The target is a YokE-like PH domain-containing protein from the DPANN group.

Target sequence: MNKTQERALNWLIQEGHKKQDITFKQSSPCFFIKDKKYDVKRLYGNQIIFYNNQYKQLKKFPNTTILVFRDNESSPYQKINFSEIKDLPSRYKDIEINWVDISTQVRTLRISDKTKERLQEHGKMGEDFDNLINRLLDTLEKHERKK

Starting minibinder sequence: MSLDEIKQAAFDAAYDEAKKRRPGREFNIVRLELKGNTAIVGPAYVEDPSDVLVFRIKWRDEGGNFVVLDIEQIQ

Backbone model:
Amino acid sequence: MNKTQERALNWLIQEGHKKQDITFKQSSPCFFIKDKKYDVKRLYGNQIIFYNNQYKQLKKFPNTTILVFRDNESSPYQKINFSEIKDLPSRYKDIEINWVDISTQVRTLRISDKTKERLQEHGKMGEDFDNLINRLLDTLEKHERKK
Amino acid sequence: MSLDEIKQAAFDAAYDEAKKRRPGREFNIVRLELKGNTAIVGPAYVEDPSDVLVFRIKWRDEGGNFVVLDIEQIQ
């Protein structure tokens, strides 16, 4: 649970909910109280940010209330029903909404030192492992098509 | 940690550092690059685009938490 989510939890308790009735999940929405759902956003200057996976999850729960917090504030600056923004507007009142479309998900590979050294032997100056691996795969796929 | 959790934590760390170094200024987040356990985050100034802050953040995952090891201003 991040600091903004902790403030949102504290605010929900101040609003009269019992902590035992509040379910937190590492997801969007992140708080569940009976049939009510909440998600939490930090206001970065005048903007909030939604990532593609968060948008996809929130579409399943369009009645989710988005709690927007300014820094160091104990109550929300704004409450947004997700149904009001599900069509990807660039703004809600004075808040800019940045809808981040992430086409590629970055992953970590666990490889032995020996494998790493073999990969590096094929590397070019300034080439990271992602570029190197894709270039090797492109070469392999071209070779396989000649069969 | 999920990729979205990492991104949010990296933005939070950079925004907090920018507010610390430039008290009274406002920032939008316009740049994020993740490479392993290094994040490059660049806030954009609302009022003065010539005063640019870019941070290199070294971090690690400790029990599902984004733990900042180092923040370096690189621009």

Nothing here was measured in the lab: the structures and the effects on binding are all computational predictions.

## Variant 1

K7R, D16S and I29V together rank far worse than the starting design, our first reference. The variant has no reliable modelled pose, so only the old contacts offer clues. On the binder's first helix, Lys7 rests on target Tyr51 and Asp16 forms a salt bridge with target Arg42, while Ile29 on the first strand meets target Tyr44. Serine cannot supply that charge, and valine has less reach.

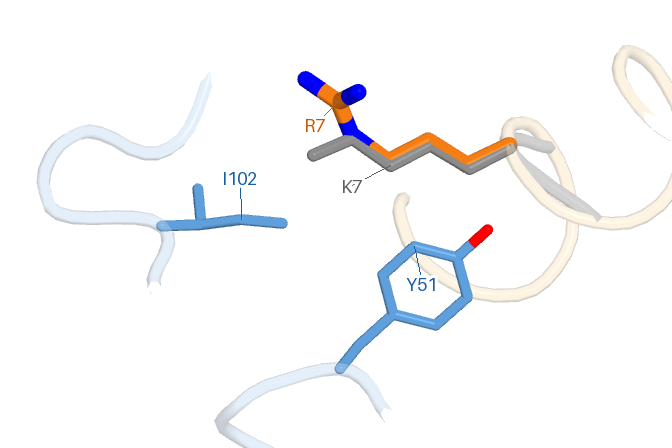
K7R near target Tyr51 and Ile102, overlaid on the earlier pose, with the old side chain gray, the new one orange and target residues blue. The close-ups each come from a single predicted structure, whose polar contacts are dashed; the text follows the consensus of the predictions, so the two can differ.

## Variant 2

Combining K19L, E26D, I29M and P43L gives a large predicted gain. The binder's Met29 keeps the contact with target Tyr44, adds Ile49, and hydrogen-bonds through its backbone to Gln47. In the binder's loop, Asp26 now bonds to the backbone of target Gly45. Leu19 only grazes the target and Leu43 makes no lasting contact, so a better-seated strand and loop are the likelier explanation. This variant becomes the reference.

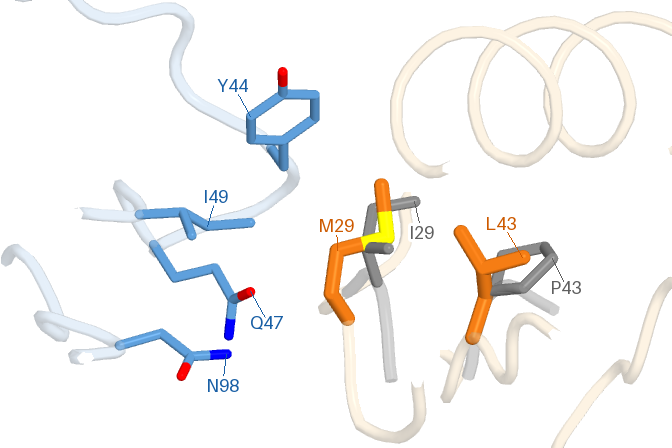
I29M and P43L, with target Tyr44, Gln47, Ile49 and Asn98.

## Variant 3

With D16V, L19H, N28D and M29N, the design is far inferior by the score, and its placement is uncertain. Valine cannot form the salt bridge to target Arg42, and a polar asparagine replaces the methionine lying against target Tyr44 and Ile49. Binder Asn28, which bonded to target Asn46, also loses its side-chain hydrogen-bond donor. Any of these could contribute.

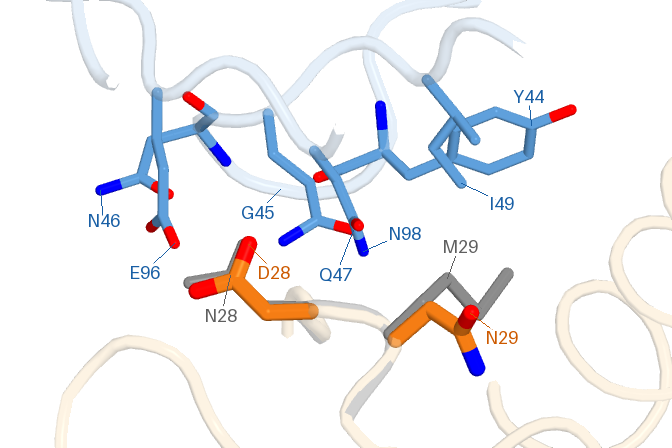
N28D and M29N overlaid on the earlier pose, near target Tyr44, Asn46, Gln47 and Ile49.

## Variant 4

D4H, D12W and Y15F bring a large predicted loss, with no dependable pose. All three alter polar anchors on the binder's helix. Asp4 bonds to the backbone of target Asn53 and Gln54, Asp12 engages target Arg42 and Tyr44, and Tyr15 bonds to the backbone of target Gly45. Losing two carboxylates and a hydroxyl plausibly leaves the helix poorly secured.

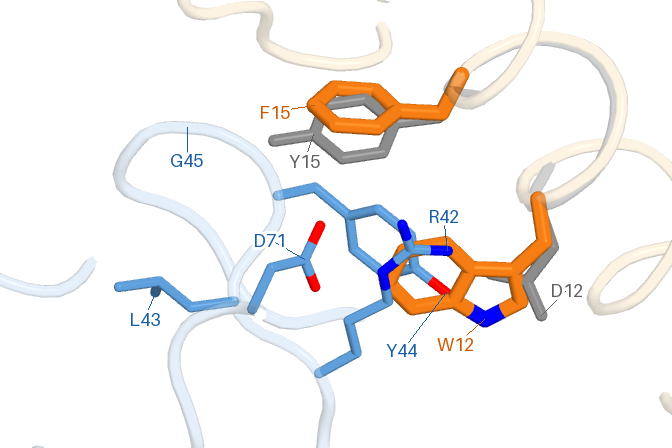
Y15F and D12W overlaid on the earlier pose, beside target Arg42, Tyr44 and Gly45.

## Variant 5

The variant carrying D4E, F27L and N28Q ranks much worse. The binder shifts, and its longer Glu4 keeps the backbone bond to target Asn53 but not the one to Gln54. On the binder's strand, Leu27 lacks the backbone pairing that Phe27 had with target Gly45, and Gln28 loses the bonds to target Asn46. Even chemically conservative swaps appear able to disturb this fit.

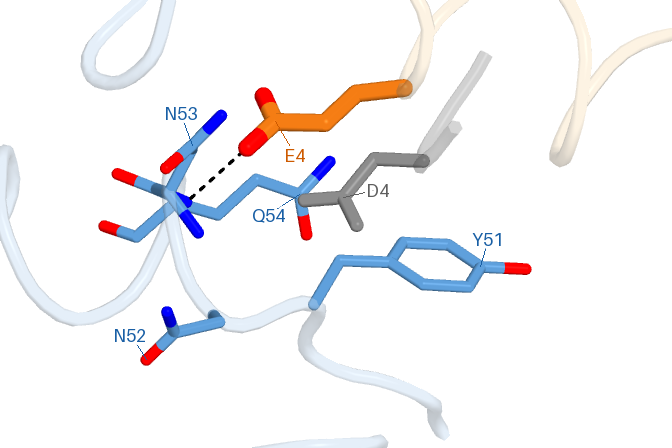
D4E beside target Tyr51, Asn52, Asn53 and Gln54.

## Variant 6

K7Q, Q8E and M29I rank better than the reference. Binder Gln7 trades a salt bridge with target Asp101 for a hydrogen bond, and both it and Glu8 still lie against target Tyr51. The restored Ile29 packs against target Gln47 as well as Tyr44 and Ile49, and binder Phe11 gains target Val100. Snugger packing may explain the improvement, and methionine was evidently not essential. All three mutations carry forward.

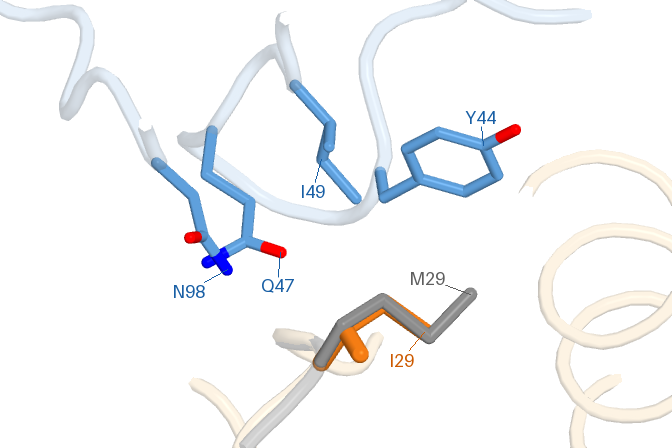
M29I among target Tyr44, Gln47, Ile49 and Asn98.

## Variant 7

A large predicted loss follows L3E, D4F and F27M, and the model cannot place the binder with confidence. Phenylalanine has no polar group to reproduce the bonds from binder Asp4 to target Asn53 and Gln54. Glu3 puts a negative charge where leucine brushed target Asp101, and Met27 alters the residue paired with target Gly45. Their separate effects are unknown.

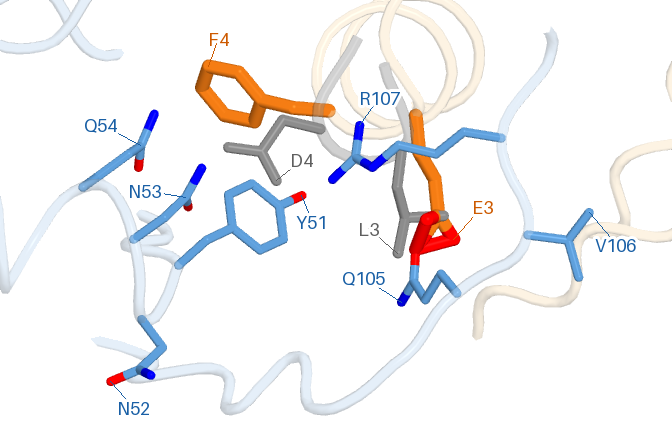
D4F and L3E, with target Tyr51 through Gln54 and Gln105 through Arg107.

## Variant 8

F11V with N28T is superior by the score. The smaller binder Val11 touches target Tyr44 in place of Ile49, Tyr51 and Val100. Thr28 stays against target Gln47 but gives up the bonds to Asn46, and binder Asp26 loses its bond to target Gly45. Meanwhile, binder Ile29 gains a backbone bond to target Asn98.

The contacts alone do not explain the gain. Less bulk at position 11 may let the strand settle closer, and threonine generally suits strands. This is the new reference.

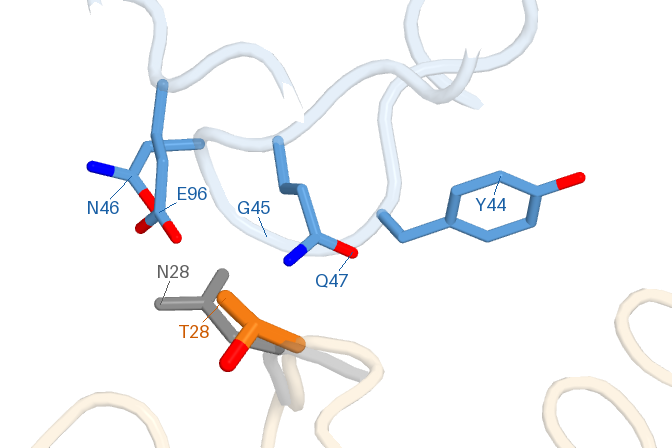
N28T near target Tyr44, Gly45, Asn46, Gln47 and Glu96.

## Variant 9

V11F, D26L, F27L and T28N rank far worse. Binder Phe11 again reaches target Ile49 and Tyr51, Asn28 recovers its bonds to target Asn46, and Leu26 and Leu27 both contact target Gly45. However, binder Asp4 lets go of target Asn53, and Gln7 of target Asp101. The local gains seem to come at the expense of the start of the helix.

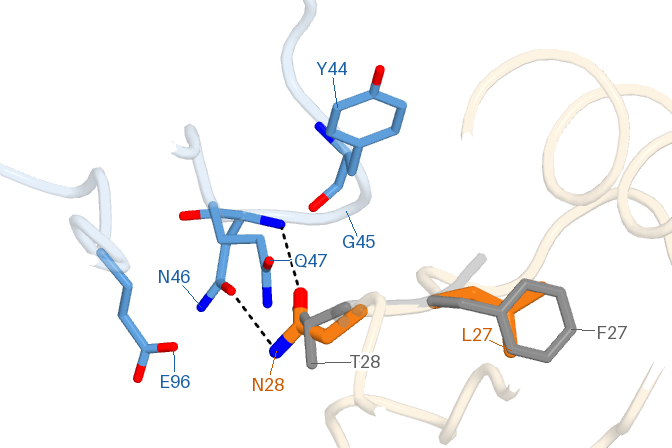
T28N and F27L beside target Gly45, Asn46 and Gln47.

## Variant 10

Y15W, D16S and F27L produce a large predicted loss. The binder moves, with Trp15 lying on target Tyr44 and Gln47 but lacking tyrosine's contacts with Arg42 and Gly45. Ser16 drops the salt bridge, and the backbone of Leu27 bonds to target Gln47 instead of Gly45. A weaker hold on target Arg42 and Gly45 may be what lets the pose slide.

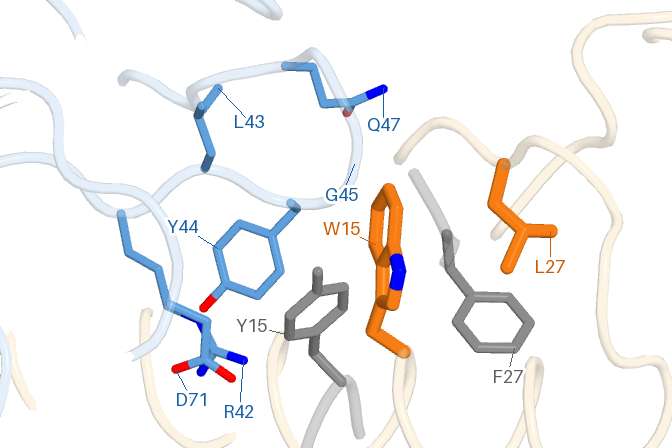
Y15W and F27L near target Arg42, Tyr44, Gly45 and Gln47.

## Variant 11

The combination of E8P, D12E and T28R is far inferior by the score. Binder Arg28 finds a salt bridge with target Glu96, but the pose shifts. Glu12 keeps target Arg42 while losing the bond to Tyr44, and binder Asp4 loses its backbone bonds to target Asn53 and Gln54. Pro8 still touches target Tyr51, although proline may distort the helix.

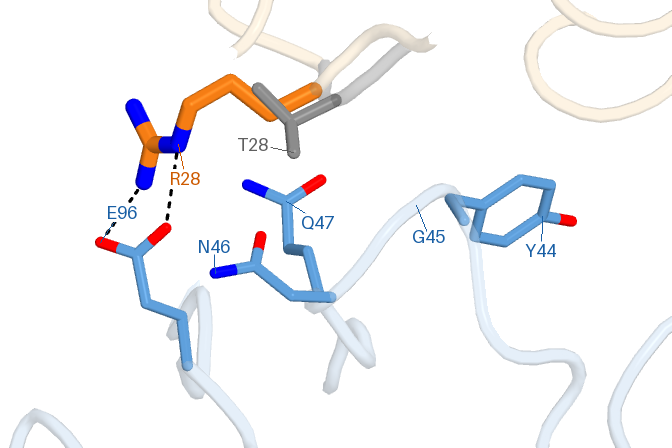
T28R with target Asn46, Gln47 and Glu96.

## Variant 12

D12Q, I29V and L32F rank much worse. Neutral Gln12 only skims target Arg42 and Tyr44, both of which aspartate engaged directly. The shorter Val29 retains target Gln47 and Ile49 but loses Tyr44 and Asn98, and Phe32 finds no stable partner. Binder Tyr15 also loses its bond to target Gly45, suggesting that the grip around this target loop loosens as a whole.

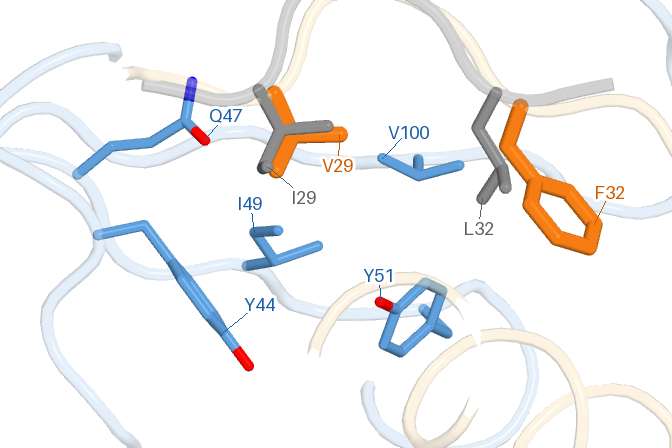
I29V and L32F near target Tyr44, Ile49, Tyr51 and Val100.

## Variant 13

Two leucines on the binder's strand, F27L and T28L, give a large predicted loss. Leu27 still pairs with target Gly45 and Leu28 still meets target Gln47, though binder Ile29 loses its backbone bond to target Asn98. So little change hardly explains the size of the drop. Phenylalanine and threonine may support the strand's shape better than leucine does.

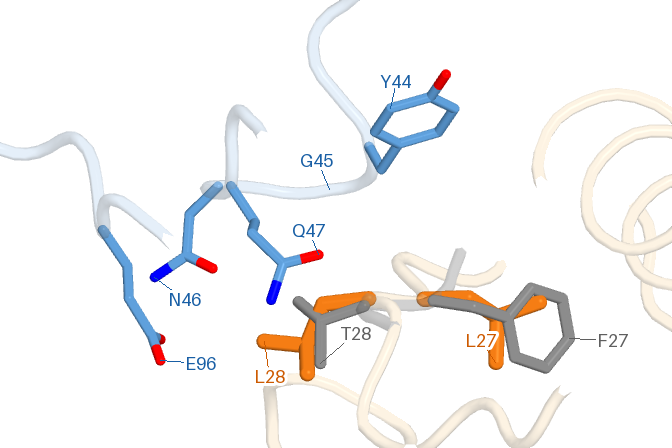
T28L and F27L beside target Gly45, Asn46 and Gln47.

## Variant 14

V11I plus D12S ranks worse. Binder Ile11 adds contacts with target Ile49 and Tyr51, but Ser12 offers only a hydrogen bond to target Arg42 and none to Tyr44. The bond from binder Ile29 to target Asn98 disappears too. The extra packing apparently cannot make up for the weaker polar contacts.

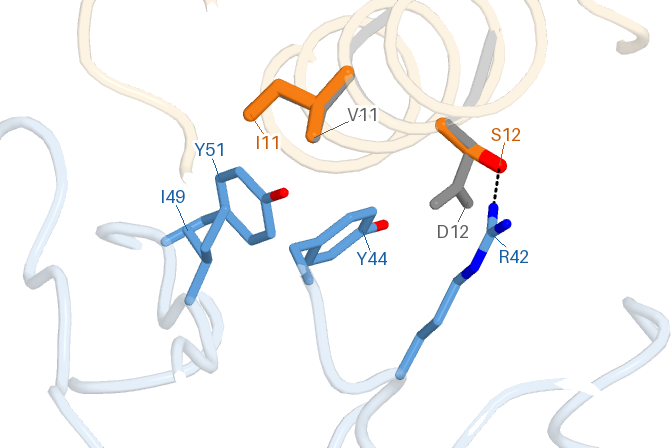
V11I and D12S with target Arg42, Tyr44, Ile49 and Tyr51, the old binder overlaid on the new pose.

## Variant 15

Lengthening two acidic side chains with D12E and D26E brings a large predicted loss. Binder Glu12 again keeps the salt bridge to target Arg42 but misses the bond to Tyr44, while Glu26 remains peripheral. Binder Ile29 also slips off target Tyr44, and Gln7 loses target Asp101. Position 12 appears to need the right length as well as the right charge.

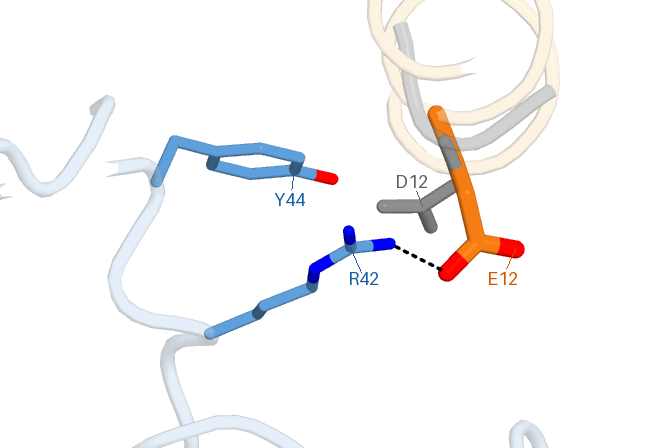
D12E beside target Arg42 and Tyr44.

## Variant 16

D4E, T28L and Y45P leave the design far inferior by the score. Binder Glu4 bonds to the backbone of target Gln54 but not Asn53, and leaves Tyr51. Leu28 makes only glancing contact, and binder Phe27 loses its pairing with target Gly45. A new salt bridge from binder Glu8 to target Lys41 does not rescue the variant. Pro45 has no steady target contact, but could disrupt the binder's second strand.

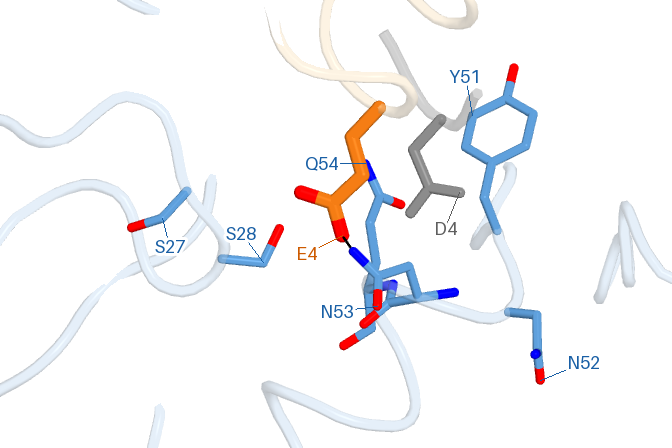
D4E near target Tyr51, Asn52, Asn53 and Gln54.

## Variant 17

With V11W and I29V, the binder ranks far worse. Its Trp11 spans target Tyr44, Ile49 and Tyr51, but Val29 loses target Ile49 and Asn98, and Asp4 loses its bonds to target Asn53 and Gln54. The large indole ring may prop the helix away from the surface while valine underfills the neighbouring space.

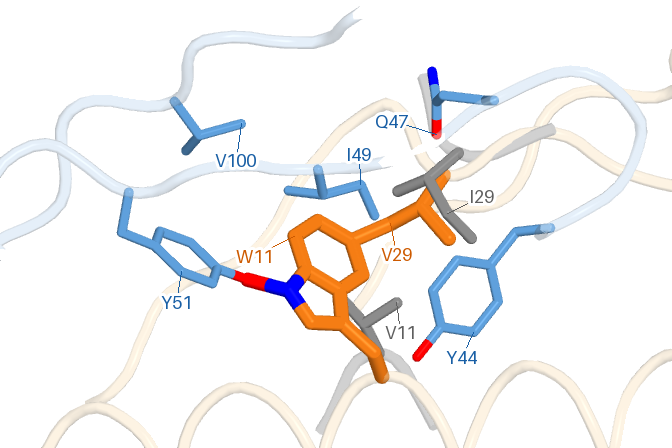
I29V and V11W among target Tyr44, Gln47, Ile49, Tyr51 and Val100.

## Variant 18

E8L, Y15V and L32W amount to a large predicted loss, and no trustworthy pose emerges. Valine has neither the ring that binder Tyr15 lays against target Arg42 and Tyr44 nor a hydroxyl to reach Gly45. Leu8 and the bulky Trp32 also change the binder's surface near target Tyr51, so the cause cannot be narrowed to one position.

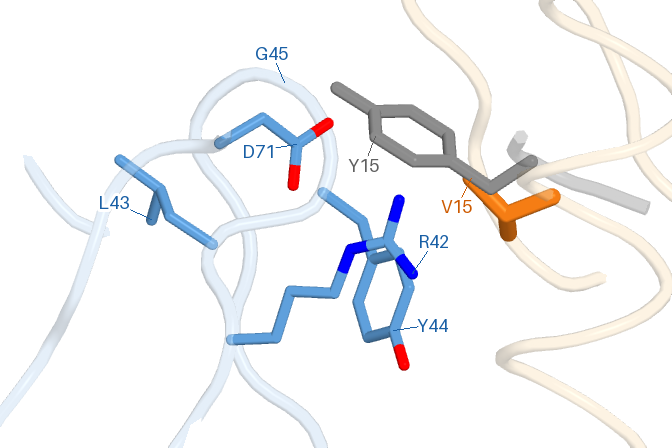
Y15V overlaid on the earlier pose, near target Arg42, Tyr44 and Gly45.

## Variant 19

Y15F and L19V rank much worse. Binder Phe15 stays on target Tyr44 but loses both the Arg42 packing and the Gly45 hydrogen bond. Val19 gives up only a faint contact, and binder Gln7 loses its bond to target Asp101. The missing tyrosine hydroxyl is the leading suspect, though it is not tested alone.

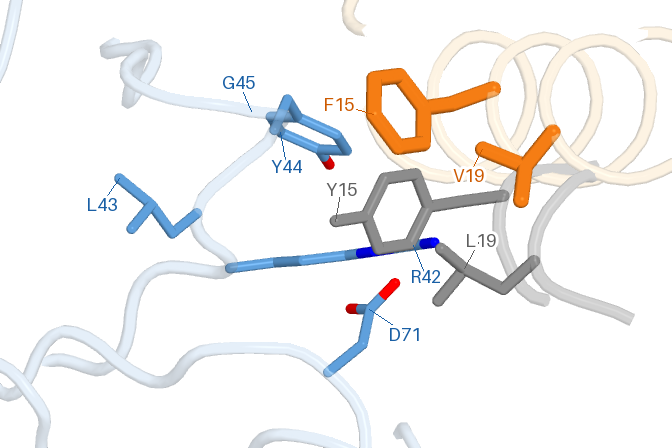
Y15F and L19V near target Arg42, Tyr44, Gly45 and Asp71.

## What the predictions favor

The best design overall is variant 8, which ranks far better than the start and has a confidently predicted interface. It carries K7Q, Q8E, F11V, K19L, E26D, N28T and P43L, with position 29 back at isoleucine.

Final sequence: MSLDEIQEAAVDAAYDEALKRRPGRDFTIVRLELKGNTAIVGLAYVEDPSDVLVFRIKWRDEGGNFVVLDIEQIQ

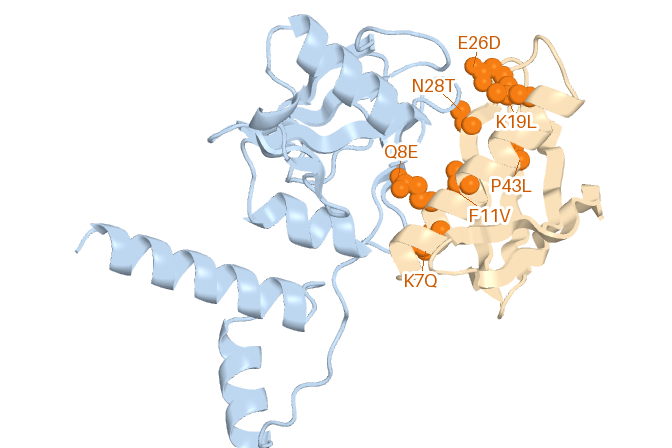
The final complex, with the target pale blue, the binder pale orange and side chains that differ from the start as orange spheres.

Every variant changes several residues, so these preferences are inferred from patterns. The predictions favor a helix and a strand that together grip the target from Arg42 to Gly45. On the binder's helix, that means a short acidic Asp12 for target Arg42 and Tyr44, Asp16 for a further salt bridge to Arg42, and Tyr15 with both its ring and its hydroxyl. Near the start of the helix, Asp4 suits the backbone of target Asn53 and Gln54, while Gln7 and Glu8 cover target Tyr51 and Gln7 bonds to Asp101. A compact Val11 does well alongside Thr28, although phenylalanine is tolerated in earlier references.

On the binder's strand, the favored residues are Phe27, paired by its backbone with target Gly45, Thr28 against target Gln47, and a hydrophobic Ile29 large enough to touch both target Tyr44 and Ile49.

The predictions argue against lengthening or neutralizing the aspartates at binder positions 4 and 12, removing the charge at 16, replacing Tyr15 or Phe27, shrinking Ile29, or putting proline into the helix or strands. They also give little reward for added bulk at position 11 or a new salt bridge when the existing hydrogen bonds are lost along the way.